# Tuning a nanobody against a BrnT family toxin

The target is a BrnT family toxin from a Candidatus Aminicenantes bacterium.

Target sequence: MKKVRFEWNKRKDLANFRNHGVAFDEAKTVFYDENAIEFYDEDHSLKEVRFLMIGLSSKLRILLVSYTVMEGKDEDIIRIISCRKATKNEQKIYFERLI

Starting nanobody, numbered sequentially rather than by an antibody scheme: QVQLVESGGGLVQAGGSLRLSCAASGYTFDNARVGWFRQAPGKEREGVAAMKVREGIPLYADSVKGRFTISRDKGKNTVYLQMDSLKPEDTATYYCAARLFYENGSTEKHWGQGTQVTVSS

Folding the sequences together gives this model.
């Protein structure tokens, strides 16, 4: 059974909090939302595979999280690149999927 | 047969309050996800609030956080939307919707008929 762990750049975490009001510690809680929606980010996946996730955080708000996944033999590593509150359209998608 | 019936809509002045009710028949709310949606004329339907009924976990759209509260009365098989500090922008038809989960793994989605909420300035 593979383990999953999270990592991120501390400077990017601080900048993301300043710019978007979301800490990466909160963003990682979206990955525990069983109703989260994952998307492959084709436009940004030129040199590394990049994904987007829309989901509910521990602070009960809908976030968009940008991340990559590094697969290993014993574990997968999720690297959080950025996060923000979901837009109105993204919230609409999440609400419609939830019900 | 499962039916969802909304009530509690009406006309109210800005700053006022209303409480919407969604009463279910034909299914006891337990393992269900219940949501309130709204649609104003000429606009797309949008989610307002939702709840995982068993866990009691609420979700709110940003535009209503701090003003609306979703809740459940277990004894009355009813989900509520308390709407406070109402604004003209909240004017819409409000719909109750539910995703029902059954032990055999099947699910059903149901919508109510809607109730009109009009907020005057």
């Amino acid at each position: 059974m593979k383990k999953v762990r999270f990592e991120w750049n501390k400077r990017k975490d601080l900048a993301n909090f300043r710019n978007h009001g979301v800490a990466f510690d909160e963003a990682k809680t979206v990955f525990y939302d069983e109703n989260a929606i994952e998307f492959y980010d084709e436009d940004h996946s030129l040199k590394e595979v990049r994904f987007l996730m829309i989901g509910l955080s521990s602070k009960l708000r809908i976030l968009l999280v940008s991340y990559t996944v590094m697969e290993g033999k014993d574990e997968d590593i999720i690297r959080i690149i950025s996060c923000r509150k979901a837009t109105k359209n993204e919230q609409k998608i999440y609400f419609e999927r939830l019900i | 047969q499962v039916q969802l019936v909304e009530s509690g809509g009406g006309l109210v002045q800005a700053g006022g309050s209303l409480r919407l009710s969604c009463a279910a028949s034909g299914y006891t709310f337990d393992n269900a996800r219940v949501g309130w949606f709204r649609q104003a004329p000429g606009k797309e339907r949008e989610g307002v609030a939702a709840m995982k009924v068993r866990e009691g976990i609420p979700l709110y759209a940003d535009s209503v956080k701090g003003r609306f509260t979703i809740s459940r009365d277990k004894g009355k098989n009813t989900v509520y939307l308390q709407m406070d500090s109402l604004k003209p922008e909240d004017t819409a038809t409000y719909y109750c919707a539910a995703r029902l989960f059954y032990e055999n793994g099947s699910t059903e989605k149901h919508w109510g008929q809607g109730t009109q909420v009009t907020v005057s300035s």

Every structure here is computed rather than measured, and every binding verdict is a prediction drawn from a modeled interface.

## Contacts from CDR2 and CDR1

The first trial is P58L, in the nanobody's CDR2, and the predicted binding call is a large gain. Pro58 rests against the target's Leu60, while the new leucine only grazes it, so tighter local packing is an unlikely cause. Nearby, the binder's Lys52 gains a salt bridge to the target's Asp33 and a hydrogen bond to its Asn35. The binder's Arg33 gives up its own bond to Asn35, and its Lys65 loses one to the Leu60 backbone. The benefit may be indirect, coming from how CDR2 sits. This design becomes the reference, the one that new swaps are made on and compared with.

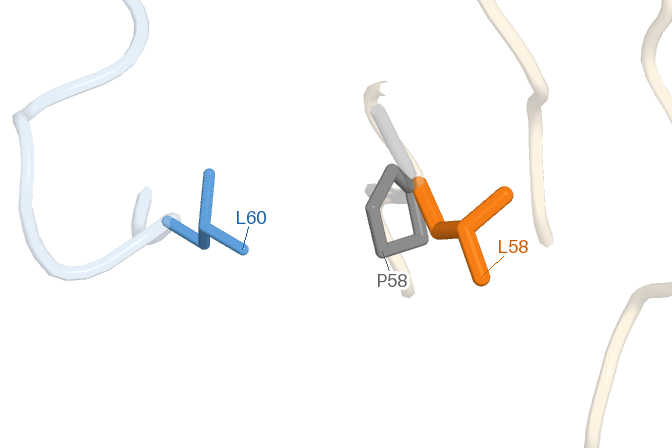
P58L beside the target's Leu60, with the old side chain in gray, the new one in orange and target residues in blue. In every panel, a dashed line is a polar contact in that particular model; only those that persist from model to model count as bonds in the text.

As a variant of the reference, R33K in CDR1 is expected to bind about equally well. Arg33 lies against the target's Leu98 and hydrogen-bonds to its backbone. Lysine keeps the packing and the positive charge but drops the bond, which suggests that this bond adds little. Arg33 stays for now.

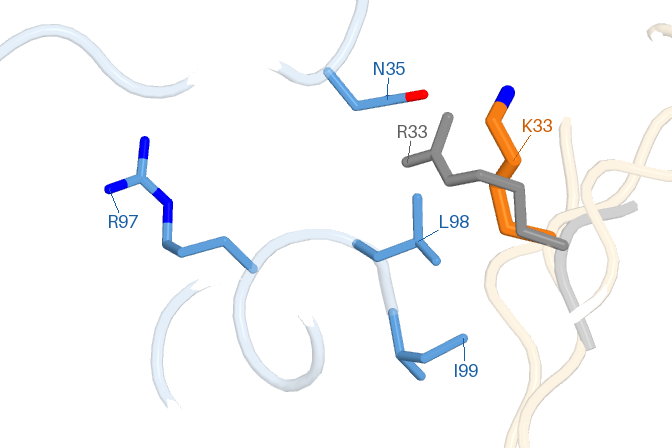
R33K with the target's Asn35, Arg97, Leu98 and Ile99.

If V34Y is made next door, binding is likely to be poorer. Valine and tyrosine alike only brush the target's Ile99, so the ring buys no real contact. The binder's Lys52 loses its salt bridge to the target's Asp33 and picks up packing on Leu98, while the binder's Lys109 bonds to the Ile99 backbone. This position usually faces into a nanobody's core, where tyrosine may be too bulky.

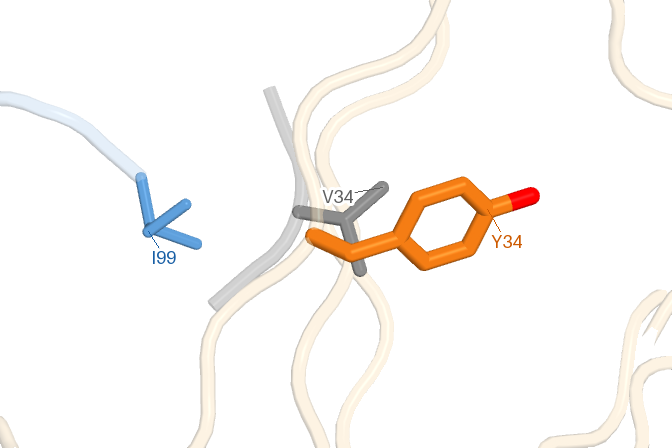
V34Y near the target's Ile99.

## The loops around the target's Leu60 and Ile99

For R99V, in CDR3, the model predicts impaired binding. The binder's Arg99 packs against the target's Ile99, the last residue of the target sequence, and donates a hydrogen bond to its backbone. Valine keeps only the packing. The binder's Lys109 picks up a bond to that backbone, apparently without making up for the loss of a long, positively charged side chain.

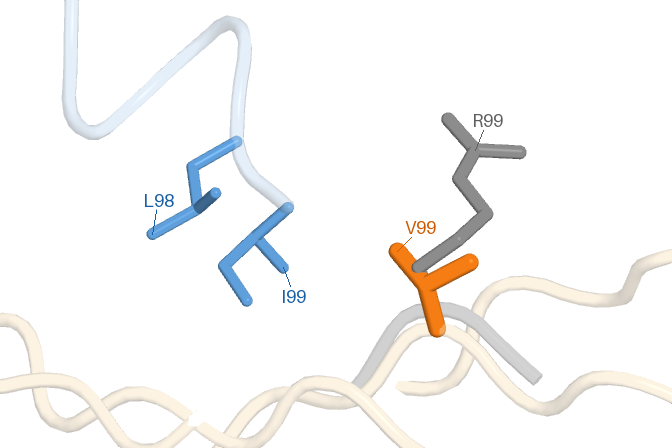
R99V with the target's Leu98 and Ile99.

Back in CDR2, the computed call for L58G is a large loss. Neither residue does more than skim the target's Leu60, though the binder's Ile57 now settles against it. Lys52 loses its links to the target's Asp33 and Asn35, the same ones that arrived with Leu58. An unfavorable approach between the binder's Glu55 and the target's Glu34 also disappears, but does not rescue the design. With proline and glycine both faring much worse than leucine, a plausible reading is that the loop needs a residue that neither kinks it nor leaves it floppy.

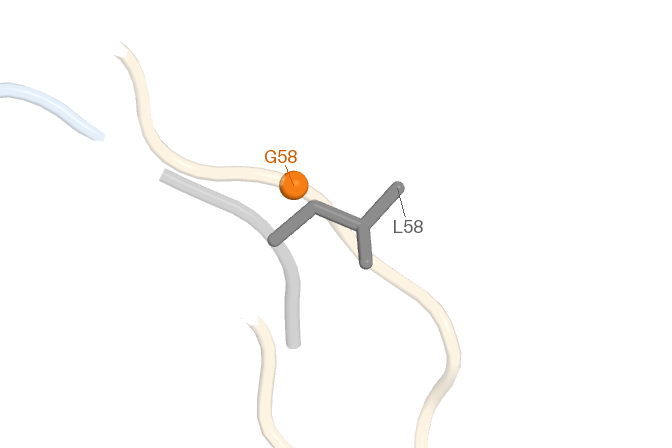
L58G, with no target residue close enough to be drawn.

The G35S variant, at the end of CDR1, is predicted to be a far weaker binder than the reference. Gly35 sits just within reach of the target's Ile99. With serine, the model cannot place the nanobody with confidence, so there are no new contacts to interpret. Perhaps even a small side chain crowds the space that the end of the target occupies.

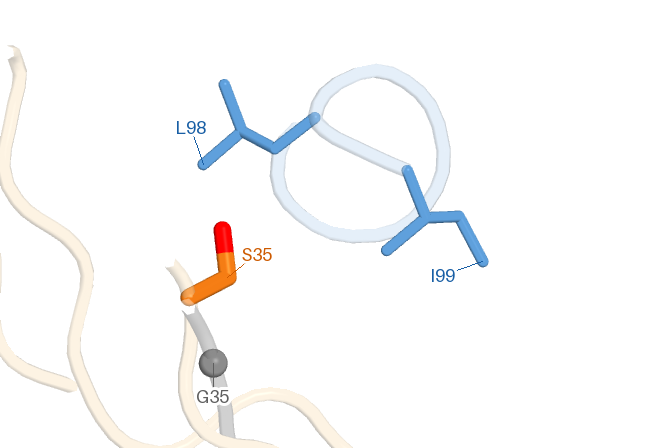
G35S with the target's Leu98 and Ile99.

With K109F in CDR3, binding is likely to be much poorer. Lys109 lies against the target's Ile99, and an aromatic ring might seem a natural partner for an isoleucine. Yet the model again finds no reliable arrangement of the complex. Lysine's charge or flexibility may matter here, although the contacts cannot confirm either.

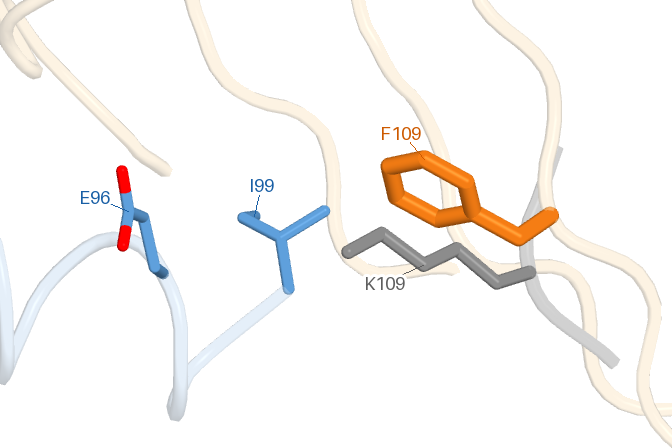
K109F with the target's Glu96 and Ile99.

## The hydrophobic patch around Phe95

The model's verdict on L59I, in CDR2, is greatly improved binding. Leu59 touches the target's Leu56, Tyr94, Phe95 and Leu98, a greasy surface where a strand meets a helix. Isoleucine keeps Leu56, Tyr94 and Phe95 and trades Leu98 for Ile62. Meanwhile, the binder's Lys52 moves its salt bridge from the target's Asp33 to Glu34.

Leucine also reaches the target's Ile62 in the starting design, so that contact is probably not the whole story. Isoleucine is the same size but branches closer to the backbone, and this more constrained shape may fit the patch better. The design carrying P58L and L59I is the new reference.

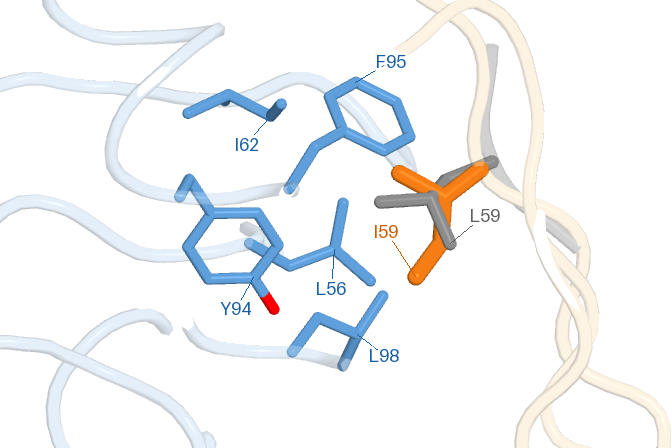
L59I among the target's Leu56, Ile62, Tyr94, Phe95 and Leu98.

## CDR3 at the end of the target chain

The predicted call for R99F is a large loss. In this reference, the binder's Arg99 packs against the target's Ile99 without a hydrogen bond, and phenylalanine packs there too. The contacts therefore do not explain the drop. As with valine, though, the positive charge is gone, and a nonpolar side chain seems to be no substitute.

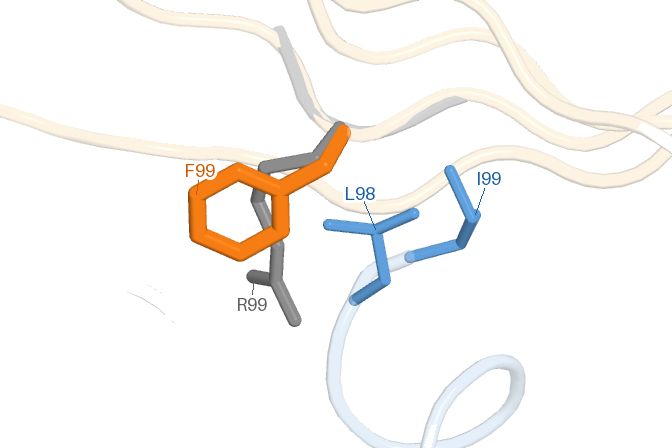
R99F with the target's Leu98 and Ile99.

Set against the reference, A98L is expected to bind more weakly. The binder's Ala98 has only a glancing contact with the target's Ile99, and leucine gets no more. The interface offers no clear cause, so the extra bulk may instead disturb the base of CDR3.

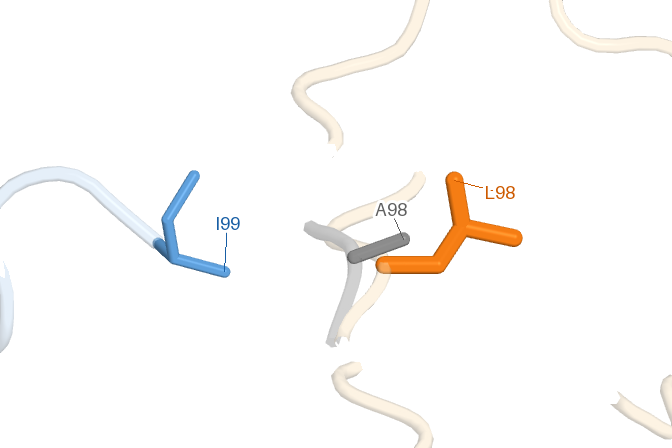
A98L near the target's Ile99.

Make R99D, and binding is likely to be much poorer. Aspartate still lies against the target's Ile99, and the binder's Lys52 switches from the target's Glu34 back to Asp33. The swap reverses the charge near a stretch that includes the target's acidic Glu96 and the chain end. A preference for positive charge here would account for valine, phenylalanine and aspartate together.

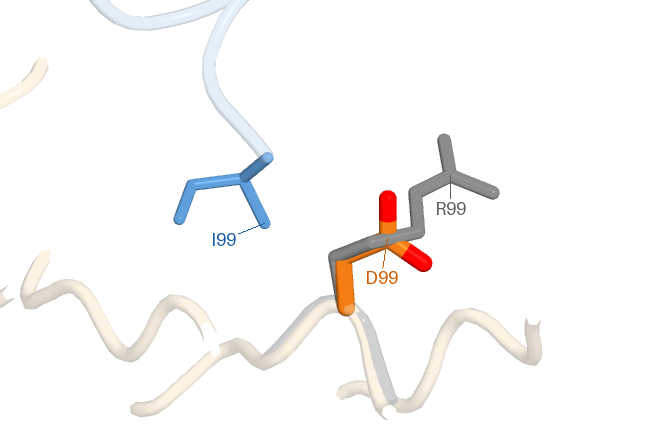
R99D beside the target's Ile99.

## CDR2 against the target's Leu56

For I57W, the model returns severely impaired binding. Ile57 only brushes the target's Leu56 and Leu60, whereas tryptophan presses onto Leu56 and Leu98. The binder's Ala61 also gains packing on the target's Phe95, its Lys65 bonds to the Leu60 backbone, and its Glu55 moves clear of the target's Glu34.

All of that looks helpful, but in the nanobody's framework Arg45 loses a salt bridge to the target's Glu96, and Glu46 comes away from the target's Lys92. The large ring may tilt the nanobody, gaining contact on one side at the expense of the other.

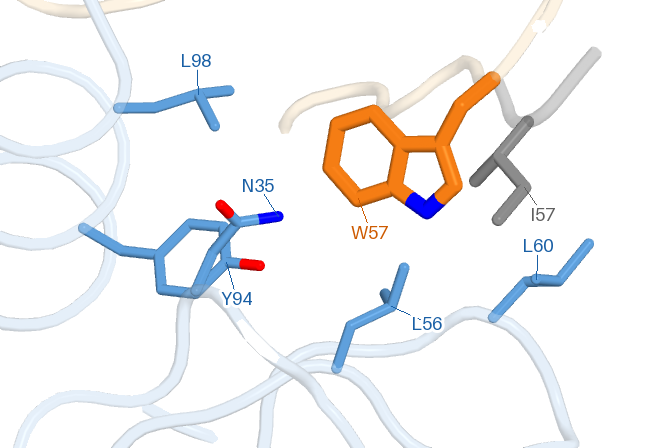
I57W with the target's Asn35, Leu56, Leu60, Tyr94 and Leu98.

The computed call for I57T is essentially no change. Threonine is branched like isoleucine, though smaller and more polar, and has the same faint contact with the target's Leu56 and Leu60. A compact shape seems to count for more here than greasiness. The binder's Lys52 again shifts from Glu34 to Asp33, a move that accompanies quite different outcomes and so says little on its own. The reference keeps Ile57.

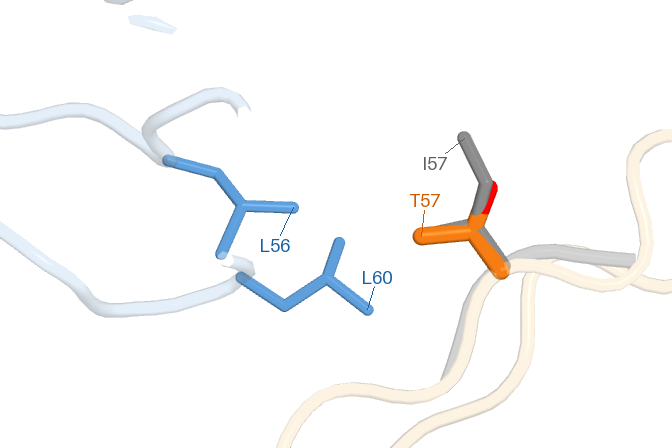
I57T near the target's Leu56 and Leu60.

The I59M variant is modeled as a weaker binder than the reference. Methionine retains the target's Leu56 and Phe95 and reaches Leu98, but lets go of Ile62 and Tyr94. The binder's Asp62 also loses a salt bridge to the target's Lys85. Being hydrophobic is apparently not enough, and a flexible, unbranched chain may fill this patch less snugly than isoleucine.

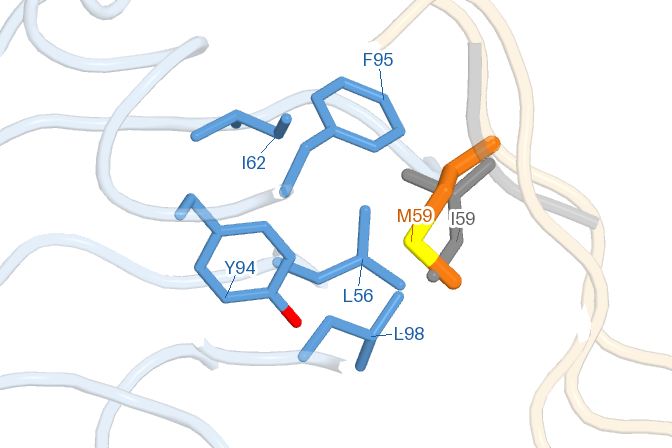
I59M among the target's Leu56, Ile62, Tyr94, Phe95 and Leu98.

## Around the target's Leu98

If R33I is made in CDR1, binding is likely to be better. Isoleucine keeps arginine's packing on the target's Leu98 while giving up the backbone hydrogen bond. The binder's Arg99 now bonds to that backbone instead, its Ala97 packs against the target's Ile99, and its Lys52 moves from Glu34 to Asp33.

Lysine also drops the bond at position 33, with no predicted gain, so the useful change may be the removal of positive charge. That could suit a nonpolar neighbor like Leu98 and let the binder's Arg99 move in. R33I joins P58L and L59I in the reference.

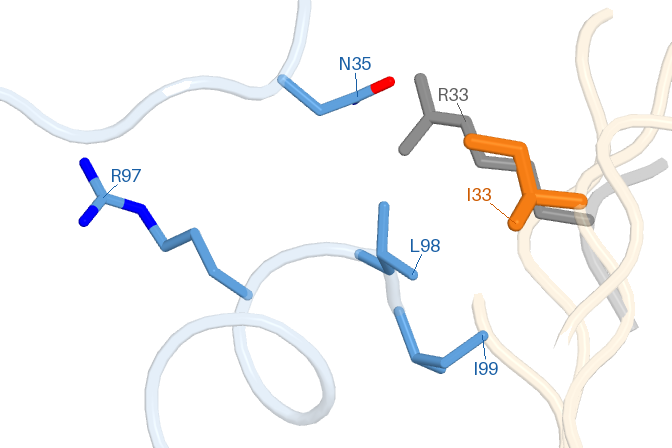
R33I with the target's Asn35, Arg97, Leu98 and Ile99.

For I33H, the model predicts roughly unaltered binding. Histidine packs on the target's Leu98 and restores a hydrogen bond to its backbone. The binder's Ile59 also reaches Leu98, and its Glu55 moves away from the target's Glu34. Against that, the binder's Phe37 loses touch with the target's Glu96, and Lys52 loses its salt bridge to Asp33. Histidine is polar but usually uncharged, so the tie fits the idea that this position prefers a neutral side chain. Ile33 is retained.

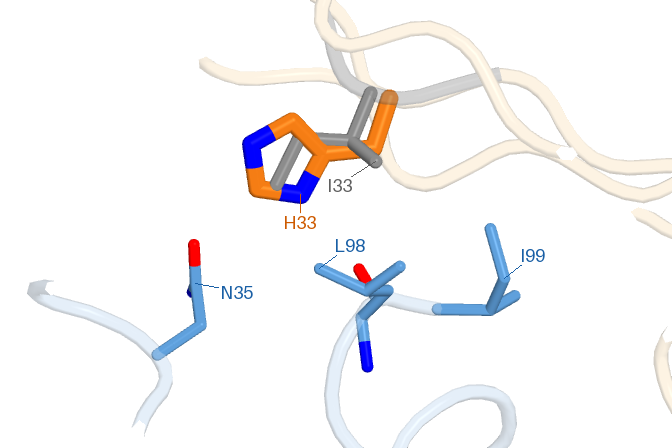
I33H with the target's Asn35, Leu98 and Ile99.

## Side chains facing Phe95 and Ile99

The predicted call for I59S is a large loss. Ile59 spans the target's Leu56, Ile62, Tyr94 and Phe95, and with serine the model no longer settles on a trustworthy complex. No new contacts can be read, but a small hydroxyl-bearing side chain would presumably leave this hydrophobic surface poorly covered.

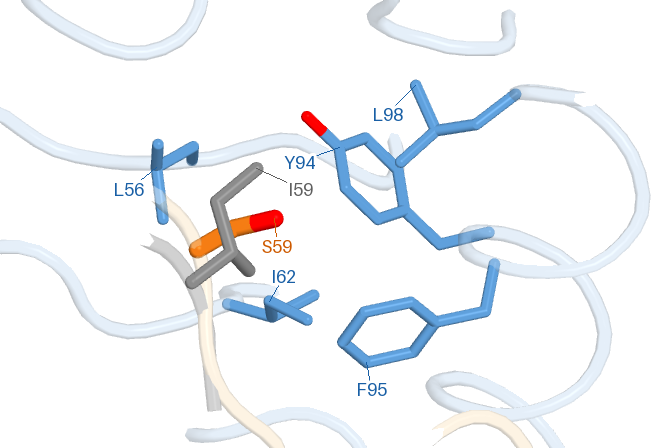
I59S with the target's Leu56, Ile62, Tyr94, Phe95 and Leu98.

As a variant of the reference, K109R is expected to bind about as well. Arginine keeps lysine's packing against the target's Ile99 and adds a hydrogen bond to its backbone, with no clear benefit. Taken with the phenylalanine result, this suggests that a long, positive side chain matters more than that particular bond. Lys109 stays.

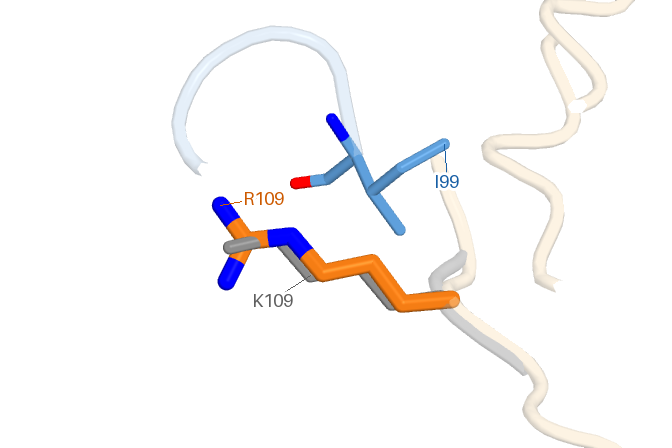
K109R beside the target's Ile99.

## What this target wants from a binder

The best design overall carries R33I, P58L and L59I. Its interface is modeled with confidence, and it is predicted to bind far better than the starting nanobody.

Final sequence: QVQLVESGGGLVQAGGSLRLSCAASGYTFDNAIVGWFRQAPGKEREGVAAMKVREGILIYADSVKGRFTISRDKGKNTVYLQMDSLKPEDTATYYCAARLFYENGSTEKHWGQGTQVTVSS

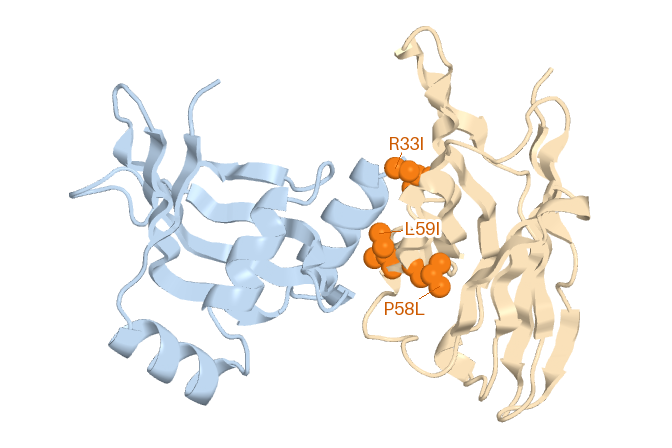
The final complex, with the target in pale blue, the binder in pale orange and the side chains that differ from the start as orange spheres.

The predictions favor a well-shaped hydrophobic side chain on the target's Leu56, Ile62, Tyr94 and Phe95. At binder position 59, isoleucine does better than leucine or methionine, and serine does far worse. Next to it, they favor leucine over proline or glycine at 58, and a compact isoleucine or threonine at 57.

At the target's Leu98 and Ile99, they favor a neutral isoleucine or histidine at binder position 33, together with long, positive side chains at 99 and 109. In the final model, the binder's Arg99 hydrogen-bonds to the backbone of the target's Arg97, Leu98 and Ile99.

Other contacts support these, though no swap tests them directly. The binder's Phe37 and Ala50 cover the target's Phe95, and its Trp111 lies against Ile99. Its Glu44, Arg45 and Glu46 form salt bridges with the target's Lys92, Glu96 and Lys88, respectively. The binder's Asp62 bonds to the target's Gln91, and its Lys52 holds Asp33 and Asn35.

The predictions argue against giving up the positive charge at binder positions 99 and 109, and against adding bulk at 34, 35, 57 or 98, where the existing residues hardly touch the target but larger ones fare worse.